# Fitting a small helical binder to a Stage 0 sporulation protein A homolog

A surface that mixes oily and charged groups poses a double problem: a binder must cover the hydrophobic side chains without leaving their polar neighbours cut off from both water and hydrogen-bonding partners. The site considered here, on a bacterial Stage 0 sporulation protein A homolog, was such a surface, with leucines and phenylalanines lying near asparagines and acidic residues.

Target sequence: MKKILIVDDEVNNRLLLEEILEDFKERDVEILLAEDGKQALDIIKREMPSLVFLDIMMPTINGYEVCNIVKKELKLQGIYIVLLTAKGREDDKYRGRQVMCDKYITKPFHFNEVLAIAENVLGIKIL

Starting binder, 64 residues: MKSAADRALERLAEKARAERYSPSERERIFRLYLFLFLYMKAAGEDVSDDEALYERYEERYRPR

Structure prediction before any mutation:
Amino acid sequence: MKKILIVDDEVNNRLLLEEILEDFKERDVEILLAEDGKQALDIIKREMPSLVFLDIMMPTINGYEVCNIVKKELKLQGIYIVLLTAKGREDDKYRGRQVMCDKYITKPFHFNEVLAIAENVLGIKIL
Amino acid sequence: MKSAADRALERLAEKARAERYSPSERERIFRLYLFLFLYMKAAGEDVSDDEALYERYEERYRPR
Repeated sequence: MKKILIVDDEVNNRLLLEEILEDFKERDVEILLAEDGKQALDIIKREMPSLVFLDIMMPTINGYEVCNIVKKELKLQGIYIVLLTAKGREDDKYRGRQVMCDKYITKPFHFNEVLAIAENVLGIKIL
Repeated sequence: MKSAADRALERLAEKARAERYSPSERERIFRLYLFLFLYMKAAGEDVSDDEALYERYEERYRPR
């Protein structure tokens, strides 16, 4: 069973992404939610999701730190990490590359962009 | 054919009308619908088919 993890400290943002990805649930995809970086790391270690949507701006452990831990410290480079940036913070591209994230997208998301990433990473086509 | 944006809004609207939810749960679902509509519009999604329903929901849940 393939798994997507959504990490965002804002409840509406988590629910928005879950709603965008709802059709994947009928394709044997489990959607997991985390509200902070610690929960995210615990879930990543336990569930080994194929795809992670990871908000950068979170208190205590931010998205850059989570990505760095997963990719560099835990060496789980097979987990596809998409960093979520705020509009107007384009220098986040450079920092994302320093922590070896796989892709970044800017809020607010275009639905087709999120769906295309998930389709490509999971090898599943949604109709 | 419906866009992914339209499908998401339609699902939330259906949830908001479902009798299995309490009035407070339905209000939260309606507020998520309103949030989603504005978010999608800001992202450049075509939400023109949903504008009339959004206006009804916004008016229903406008703060007093």

Nothing here was measured; every structure and outcome was a computed prediction. A script chose the edits, and each variant was made from, and compared with, the best design so far, called the parent. Edits always refer to the binder. The starting design could not be placed reliably on the target.

## 1. F35Q

In terms of predicted binding, F35Q was neither a gain nor a loss relative to the parent. It exchanged an aromatic ring in the binder's second helix for a polar amide. Neither version had a dependable position on the target, so there were no contacts to interpret. The starting design remained the parent.

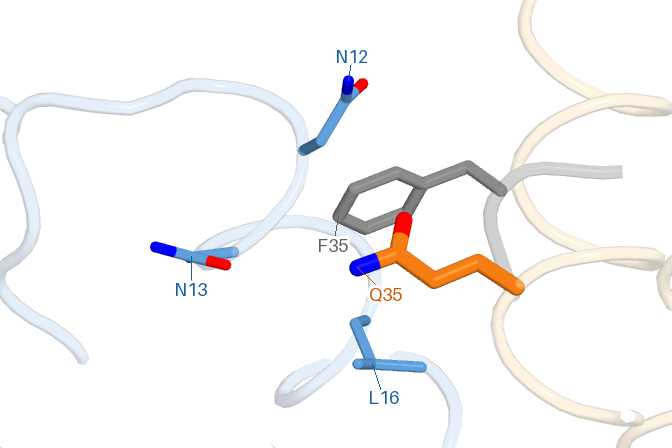
F35Q beside target N12, N13 and L16, with the old side chain in gray, the new one in orange and target residues in blue. In every panel, a dashed line is a polar contact in that particular model; the text follows the consensus of the predictions, so the two can differ.

## 2. L36Y and E45W

Engineered into the parent, L36Y and E45W loosened predicted binding. Both introduced large aromatic groups, one in the second helix and the other in place of an acid in the following loop. The binder's placement stayed uncertain, so contacts could not explain the loss, and neither edit could be blamed alone. Both were dropped.

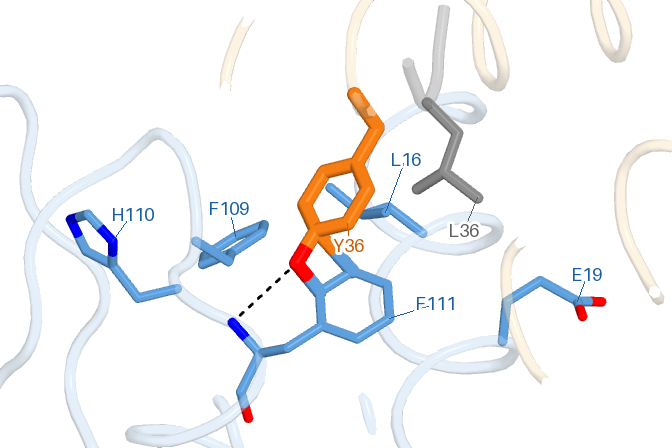
L36Y with target L16, E19, F109, H110 and F111.

## 3. L36A

Predicted affinity following L36A increased greatly over that of the parent. With leucine trimmed to a methyl group on the second helix, the binder took up a well-defined position for the first time. A36 itself only grazed target L16 and F111, so the gain probably came from removing bulk: the leucine may have kept the surrounding helix from settling against the target. This variant became the parent.

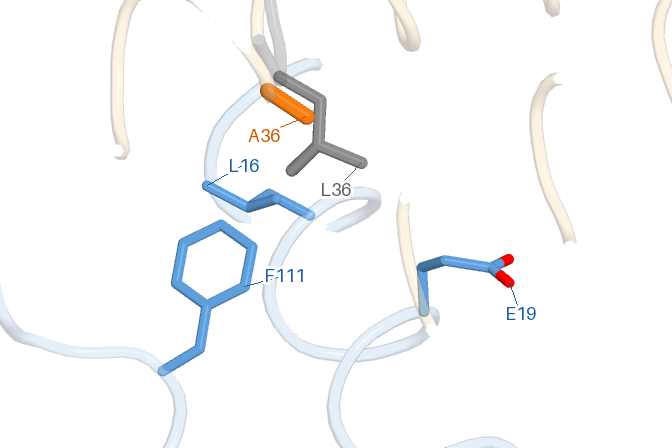
L36A with target L16, E19 and F111.

## 4. A4K and A5V

Bearing A4K and A5V, the binder was predicted to bind less strongly. In the parent's first helix, A4 had nestled against target F111, N112 and L115, with a backbone hydrogen bond to N112, while A5 had touched F111. Neither replacement kept a stable contact, and a new hydrogen bond from binder E45 to target H110 did not compensate. A charged lysine may have suited this largely hydrophobic spot poorly, and valine is less comfortable in a helix than alanine, but the two effects were not separated. The parent was kept.

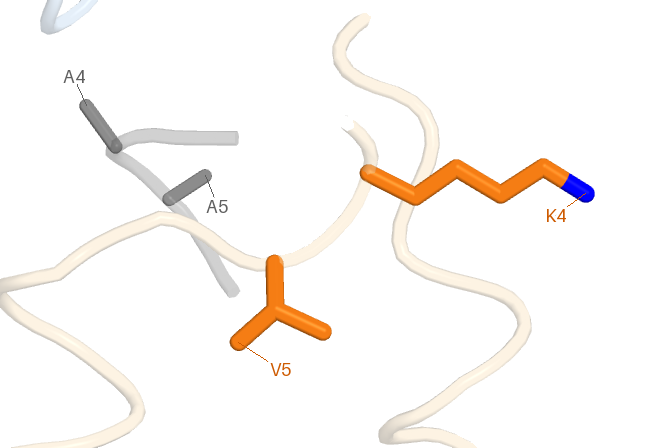
A4K and A5V, with the old binder laid onto the new pose and no target residue near enough to draw.

## 5. A8V

Against the parent, A8V likely won on binding, according to the prediction. Alanine at this first-helix position had reached only target F111. Valine kept that contact and also met target E19 and I20. Its extra methyl groups plausibly filled space beside the phenylalanine and isoleucine, burying more hydrophobic surface. A8V was carried forward alongside L36A.

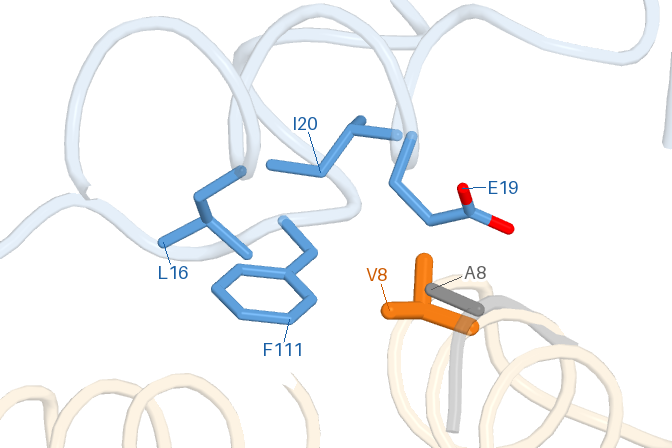
A8V with target L16, E19, I20 and F111.

## 6. L32Y and M40V

For predicted binding, L32Y with M40V was a step backward from the parent. Both sat in the second helix. L32 had rested on target L15; tyrosine touched L15 and L16 and hydrogen-bonded to the target backbone at N12, L15 and L16. Position 40 contacted target F111 before and after, and binder Y39 gained a hydrogen bond to the backbone of target F109.

These added contacts did not explain the loss. In general, an interface hydrogen bond replaces one made with water, so it need not bring a net gain. Neither edit was retained.

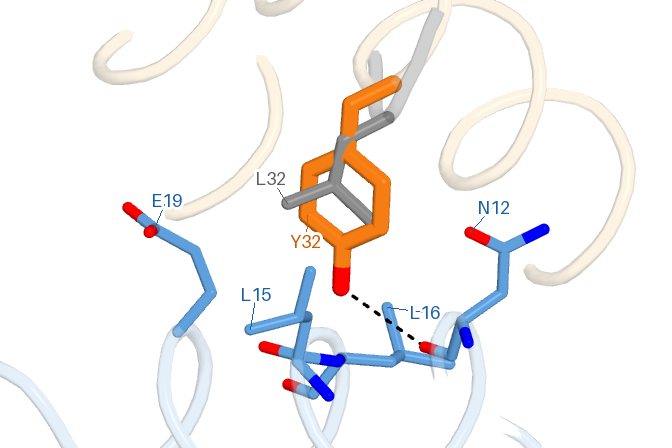
L32Y with target N12, L15, L16 and E19.

## 7. A5M and M40A

Introduced together into the parent, A5M and M40A tightened modelled binding. Position 5 on the first helix and position 40 on the second both lay against target F111, before and after the edits. In effect, a long, flexible methionine moved from one helix to the other, which may have improved the fit around that ring. The unchanged contact partners left the reason open, and neither edit could claim the credit alone. Both joined the parent.

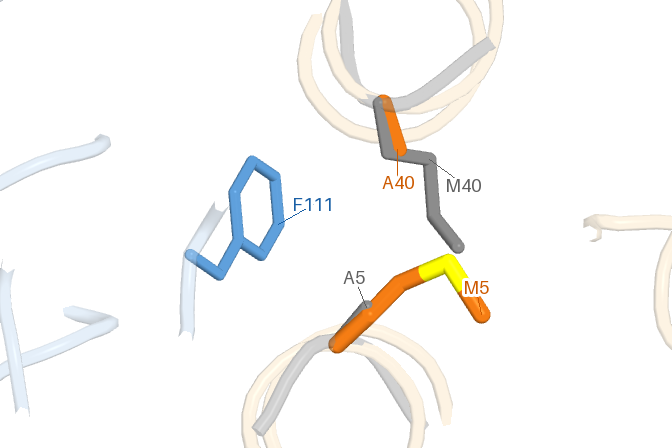
M40A and A5M with target F111.

## 8. A40L and A42K

Computed affinity decreased following A40L and A42K, with the parent as reference. The two second-helix positions kept their respective target partners, F111 and P108, but contacts elsewhere shifted. Binder M5 lost target F111, and binder E45 traded its packing against target H110 and its bond to the F111 backbone for a hydrogen bond to H110. Binder K15 gained a salt bridge to target E22. Leucine may have crowded M5 away from the ring they shared, although the lysine could also have contributed. Both edits were discarded.

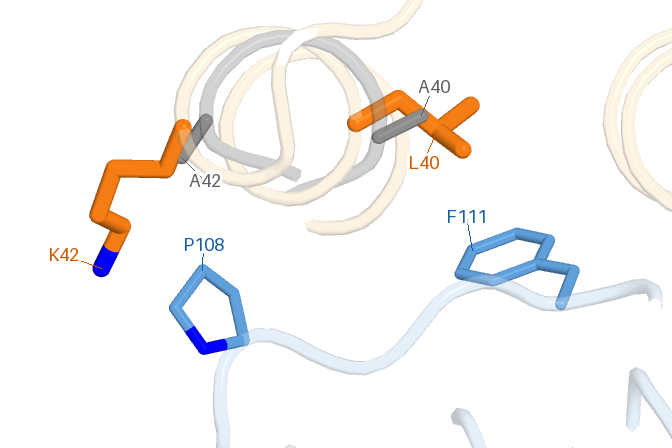
A40L and A42K with target P108 and F111.

## 9. K2D and Y39L

Carrying K2D and Y39L, the binder was expected to hold the target less strongly. Y39, in the second helix, had lain against target L16, P108, F109 and F111 and hydrogen-bonded to the F109 backbone. Leucine kept those hydrophobic neighbours but, lacking a hydroxyl, lost the bond, while binder A36 settled against target L16. In the binder's opening loop, K2 had brushed target L127, whereas aspartate found no lasting partner. The missing hydrogen bond was a plausible cause, though the charge reversal could not be excluded. The parent stood.

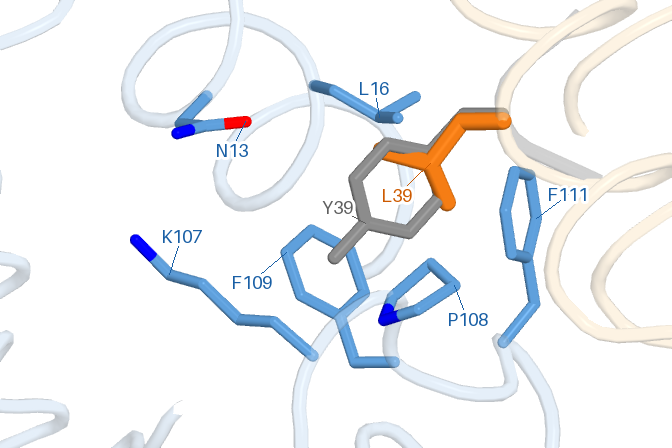
Y39L with target N13, L16, K107, P108, F109 and F111.

## 10. A36L

Set against the parent, A36L likely lost on predicted binding. Alanine had only skimmed target L16 and F111, whereas the restored leucine pressed against both and reached E19. Meanwhile, binder V8 lost target I20, and binder F35 lost target N13 and L16. This supported the reading of variant 3: a bulky residue here seemed to act as a wedge, gaining contacts at its neighbours' expense. Alanine stayed.

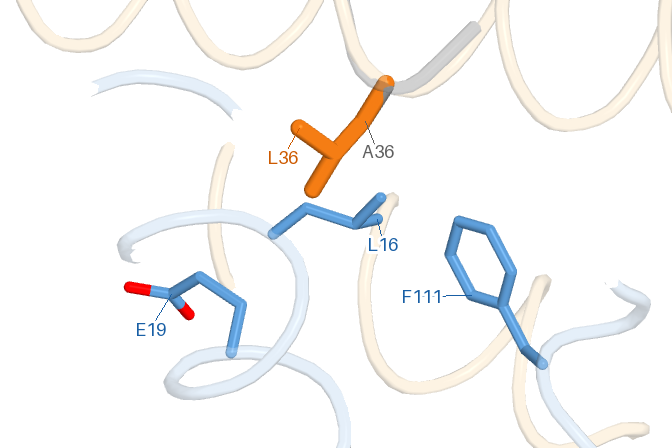
A36L with target L16, E19 and F111.

## 11. E45D

In terms of computed binding, E45D left the binder about level with the parent. The loop glutamate had leaned on target H110 and hydrogen-bonded to the backbone of F111. Aspartate, one methylene shorter, hydrogen-bonded to H110 instead, and binder A36 made fuller contact with target F111. One arrangement apparently substituted for the other, and the parent kept E45.

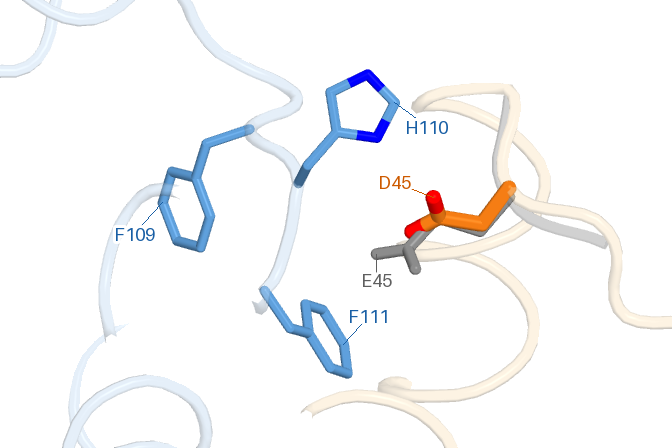
E45D with target F109, H110 and F111.

## 12. R20K

Built into the parent, R20K preserved predicted binding. The edit kept a positive charge in a binder loop, where neither arginine nor lysine engaged the target consistently. That fitted the lack of an effect, and the edit was not carried forward.

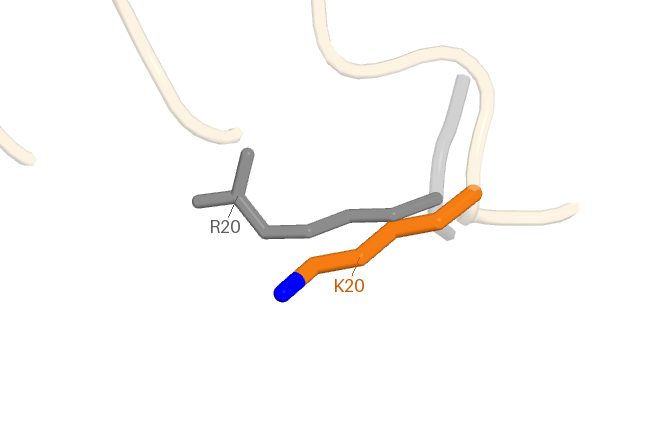
R20K, with no target residue close enough to draw.

## 13. R28E and F37Y

Modelled affinity following R28E and F37Y was maintained near the parent's level. One edit reversed a charge and the other added a hydroxyl to a ring. Although both lay in the second helix, which supplied much of the interface, neither position had a persistent target contact before or after. The parent was unchanged.

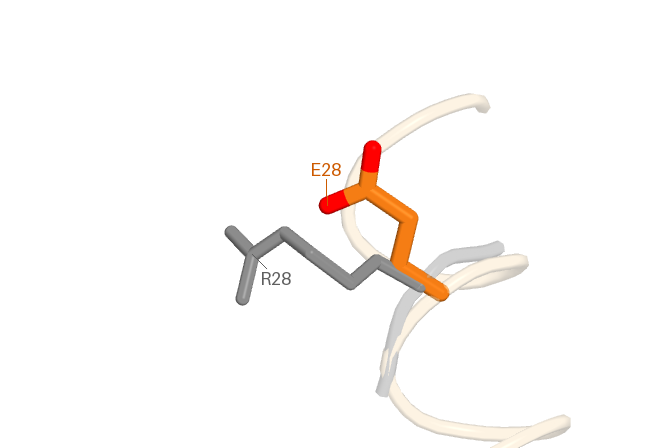
R28E, with no target residue within drawing range.

## 14. P23K

With P23K, the binder was predicted to bind with essentially unchanged strength. Proline can disrupt the middle of a helix but is often tolerated near the beginning, where this one sat in the second helix. Neither it nor the lysine had a regular partner on the target, and P23 was retained.

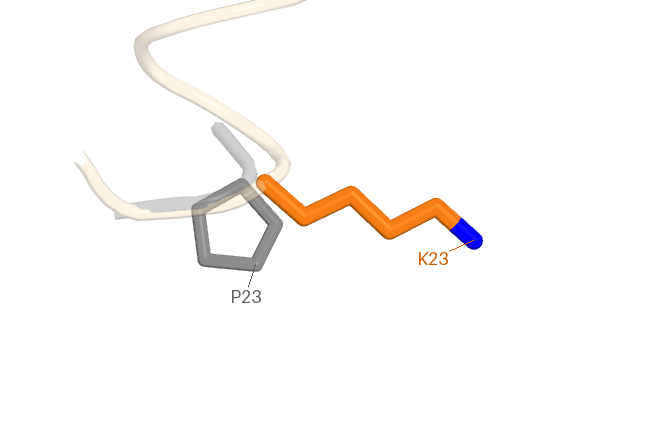
P23K, with no target residue near enough to show.

## 15. A4I

Against the parent, A4I likely tied on predicted binding. Isoleucine kept alanine's contacts with target F111, N112 and L115 and extended to L127. However, the backbone hydrogen bond to N112 disappeared, and binder Y39 lost contact with target F111. The position evidently had room for a larger hydrophobic group, with gains and losses that may have cancelled. A4 stayed.

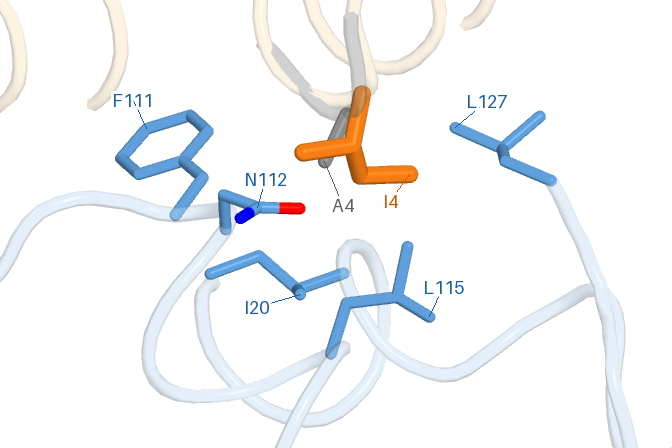
A4I with target I20, F111, N112, L115 and L127.

## 16. L12R and A42M

In predicted binding, L12R with A42M was a large step backward from the parent. L12 in the first helix had rested against target E19, and A42 in the second against target P108. After the edits, the binder could no longer be placed with confidence.

Arginine near a glutamate might look attractive, but charge pairing needs suitable geometry, and the leucine may have provided packing that arginine could not. Alternatively, methionine may have been too large beside the rigid proline. Without a reliable structure or separate edits, the cause remained unresolved. Both were rejected.

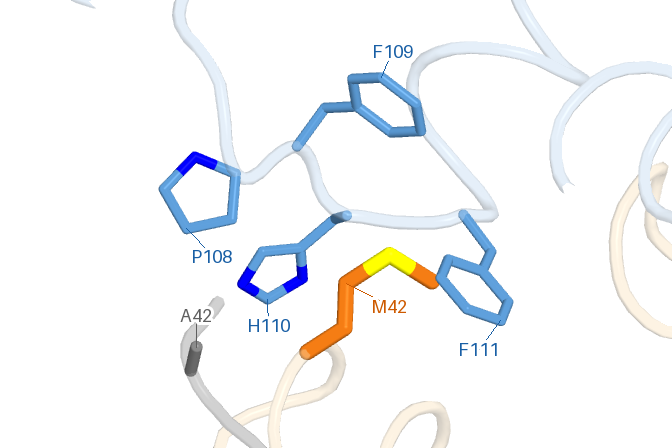
A42M with target P108, F109, H110 and F111, shown with the variant laid onto the earlier design's pose.

## 17. E59A

Placed in the parent, E59A left expected binding about the same. It removed a negative charge from the third helix, at a position where neither side chain made sustained contact with the target. The edit was not adopted.

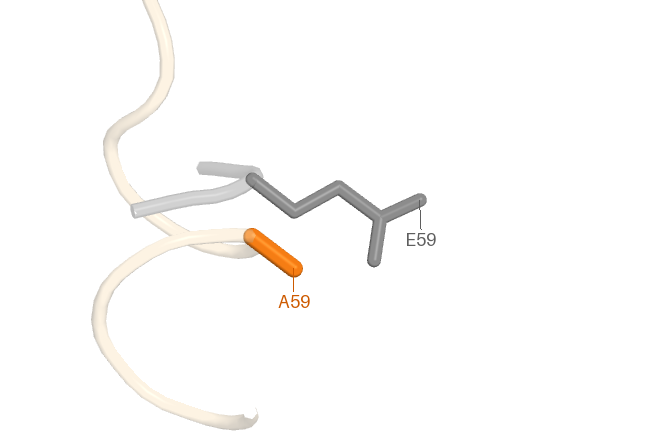
E59A, with no target residue close enough to appear.

## The final design and what the target favored

The best design overall was variant 7, which carried A5M, A8V, L36A and M40A. It was predicted to bind far better than the start, and its interface was modelled with confidence.

Final binder: MKSAMDRVLERLAEKARAERYSPSERERIFRLYLFAFLYAKAAGEDVSDDEALYERYEERYRPR

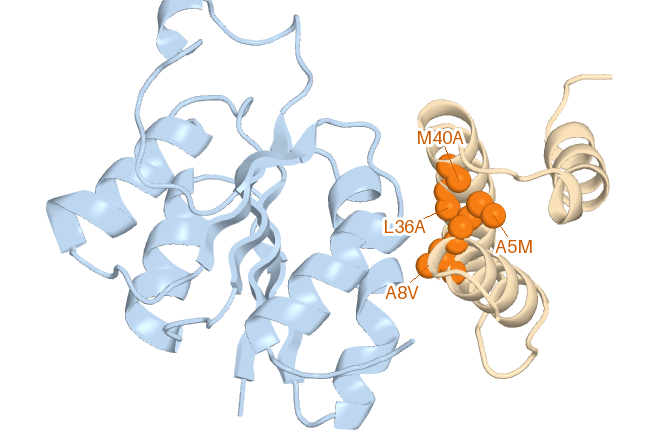
The whole final complex, with the target in pale blue, the binder in pale orange and side chains that differ from the start as orange spheres.

The predictions favored two helices fitted closely around target F111, which was contacted by binder A4, M5, V8, Y39 and A40. Side-chain size mattered in both directions: alanine did better than leucine at position 36, whereas valine did better than alanine at position 8. Methionine at 5 and alanine at 40 were favored as a pair, and position 4 accepted alanine or isoleucine. Binder L32 extended the hydrophobic face over target L15, and binder F35 covered target N12, N13 and L16.

Polar contacts bordered this core. Along the target's loop, binder Y39 hydrogen-bonded to the F109 backbone, the small A42 and A43 lay against target P108, and A43 also made a backbone hydrogen bond to target H110. Either acidic residue served at binder position 45. At the target's acidic patch, binder R7, R11 and K15 formed salt bridges with E19 or D23, or both, and binder L12 rested on E19. Those basic residues were never edited, so their value was inferred from the structure alone.

The predictions argued most directly against bulk at position 36. Paired edits also counselled caution about charge at 4 or 12, tyrosine at 32, larger residues at 40 and 42, and loss of the hydroxyl at 39, while edits away from the interface changed little. Overall, they favored hydrophobic side chains sized to leave room for their neighbours, a tyrosine able to reach the target's loop backbone, and positive charges facing its acidic helix.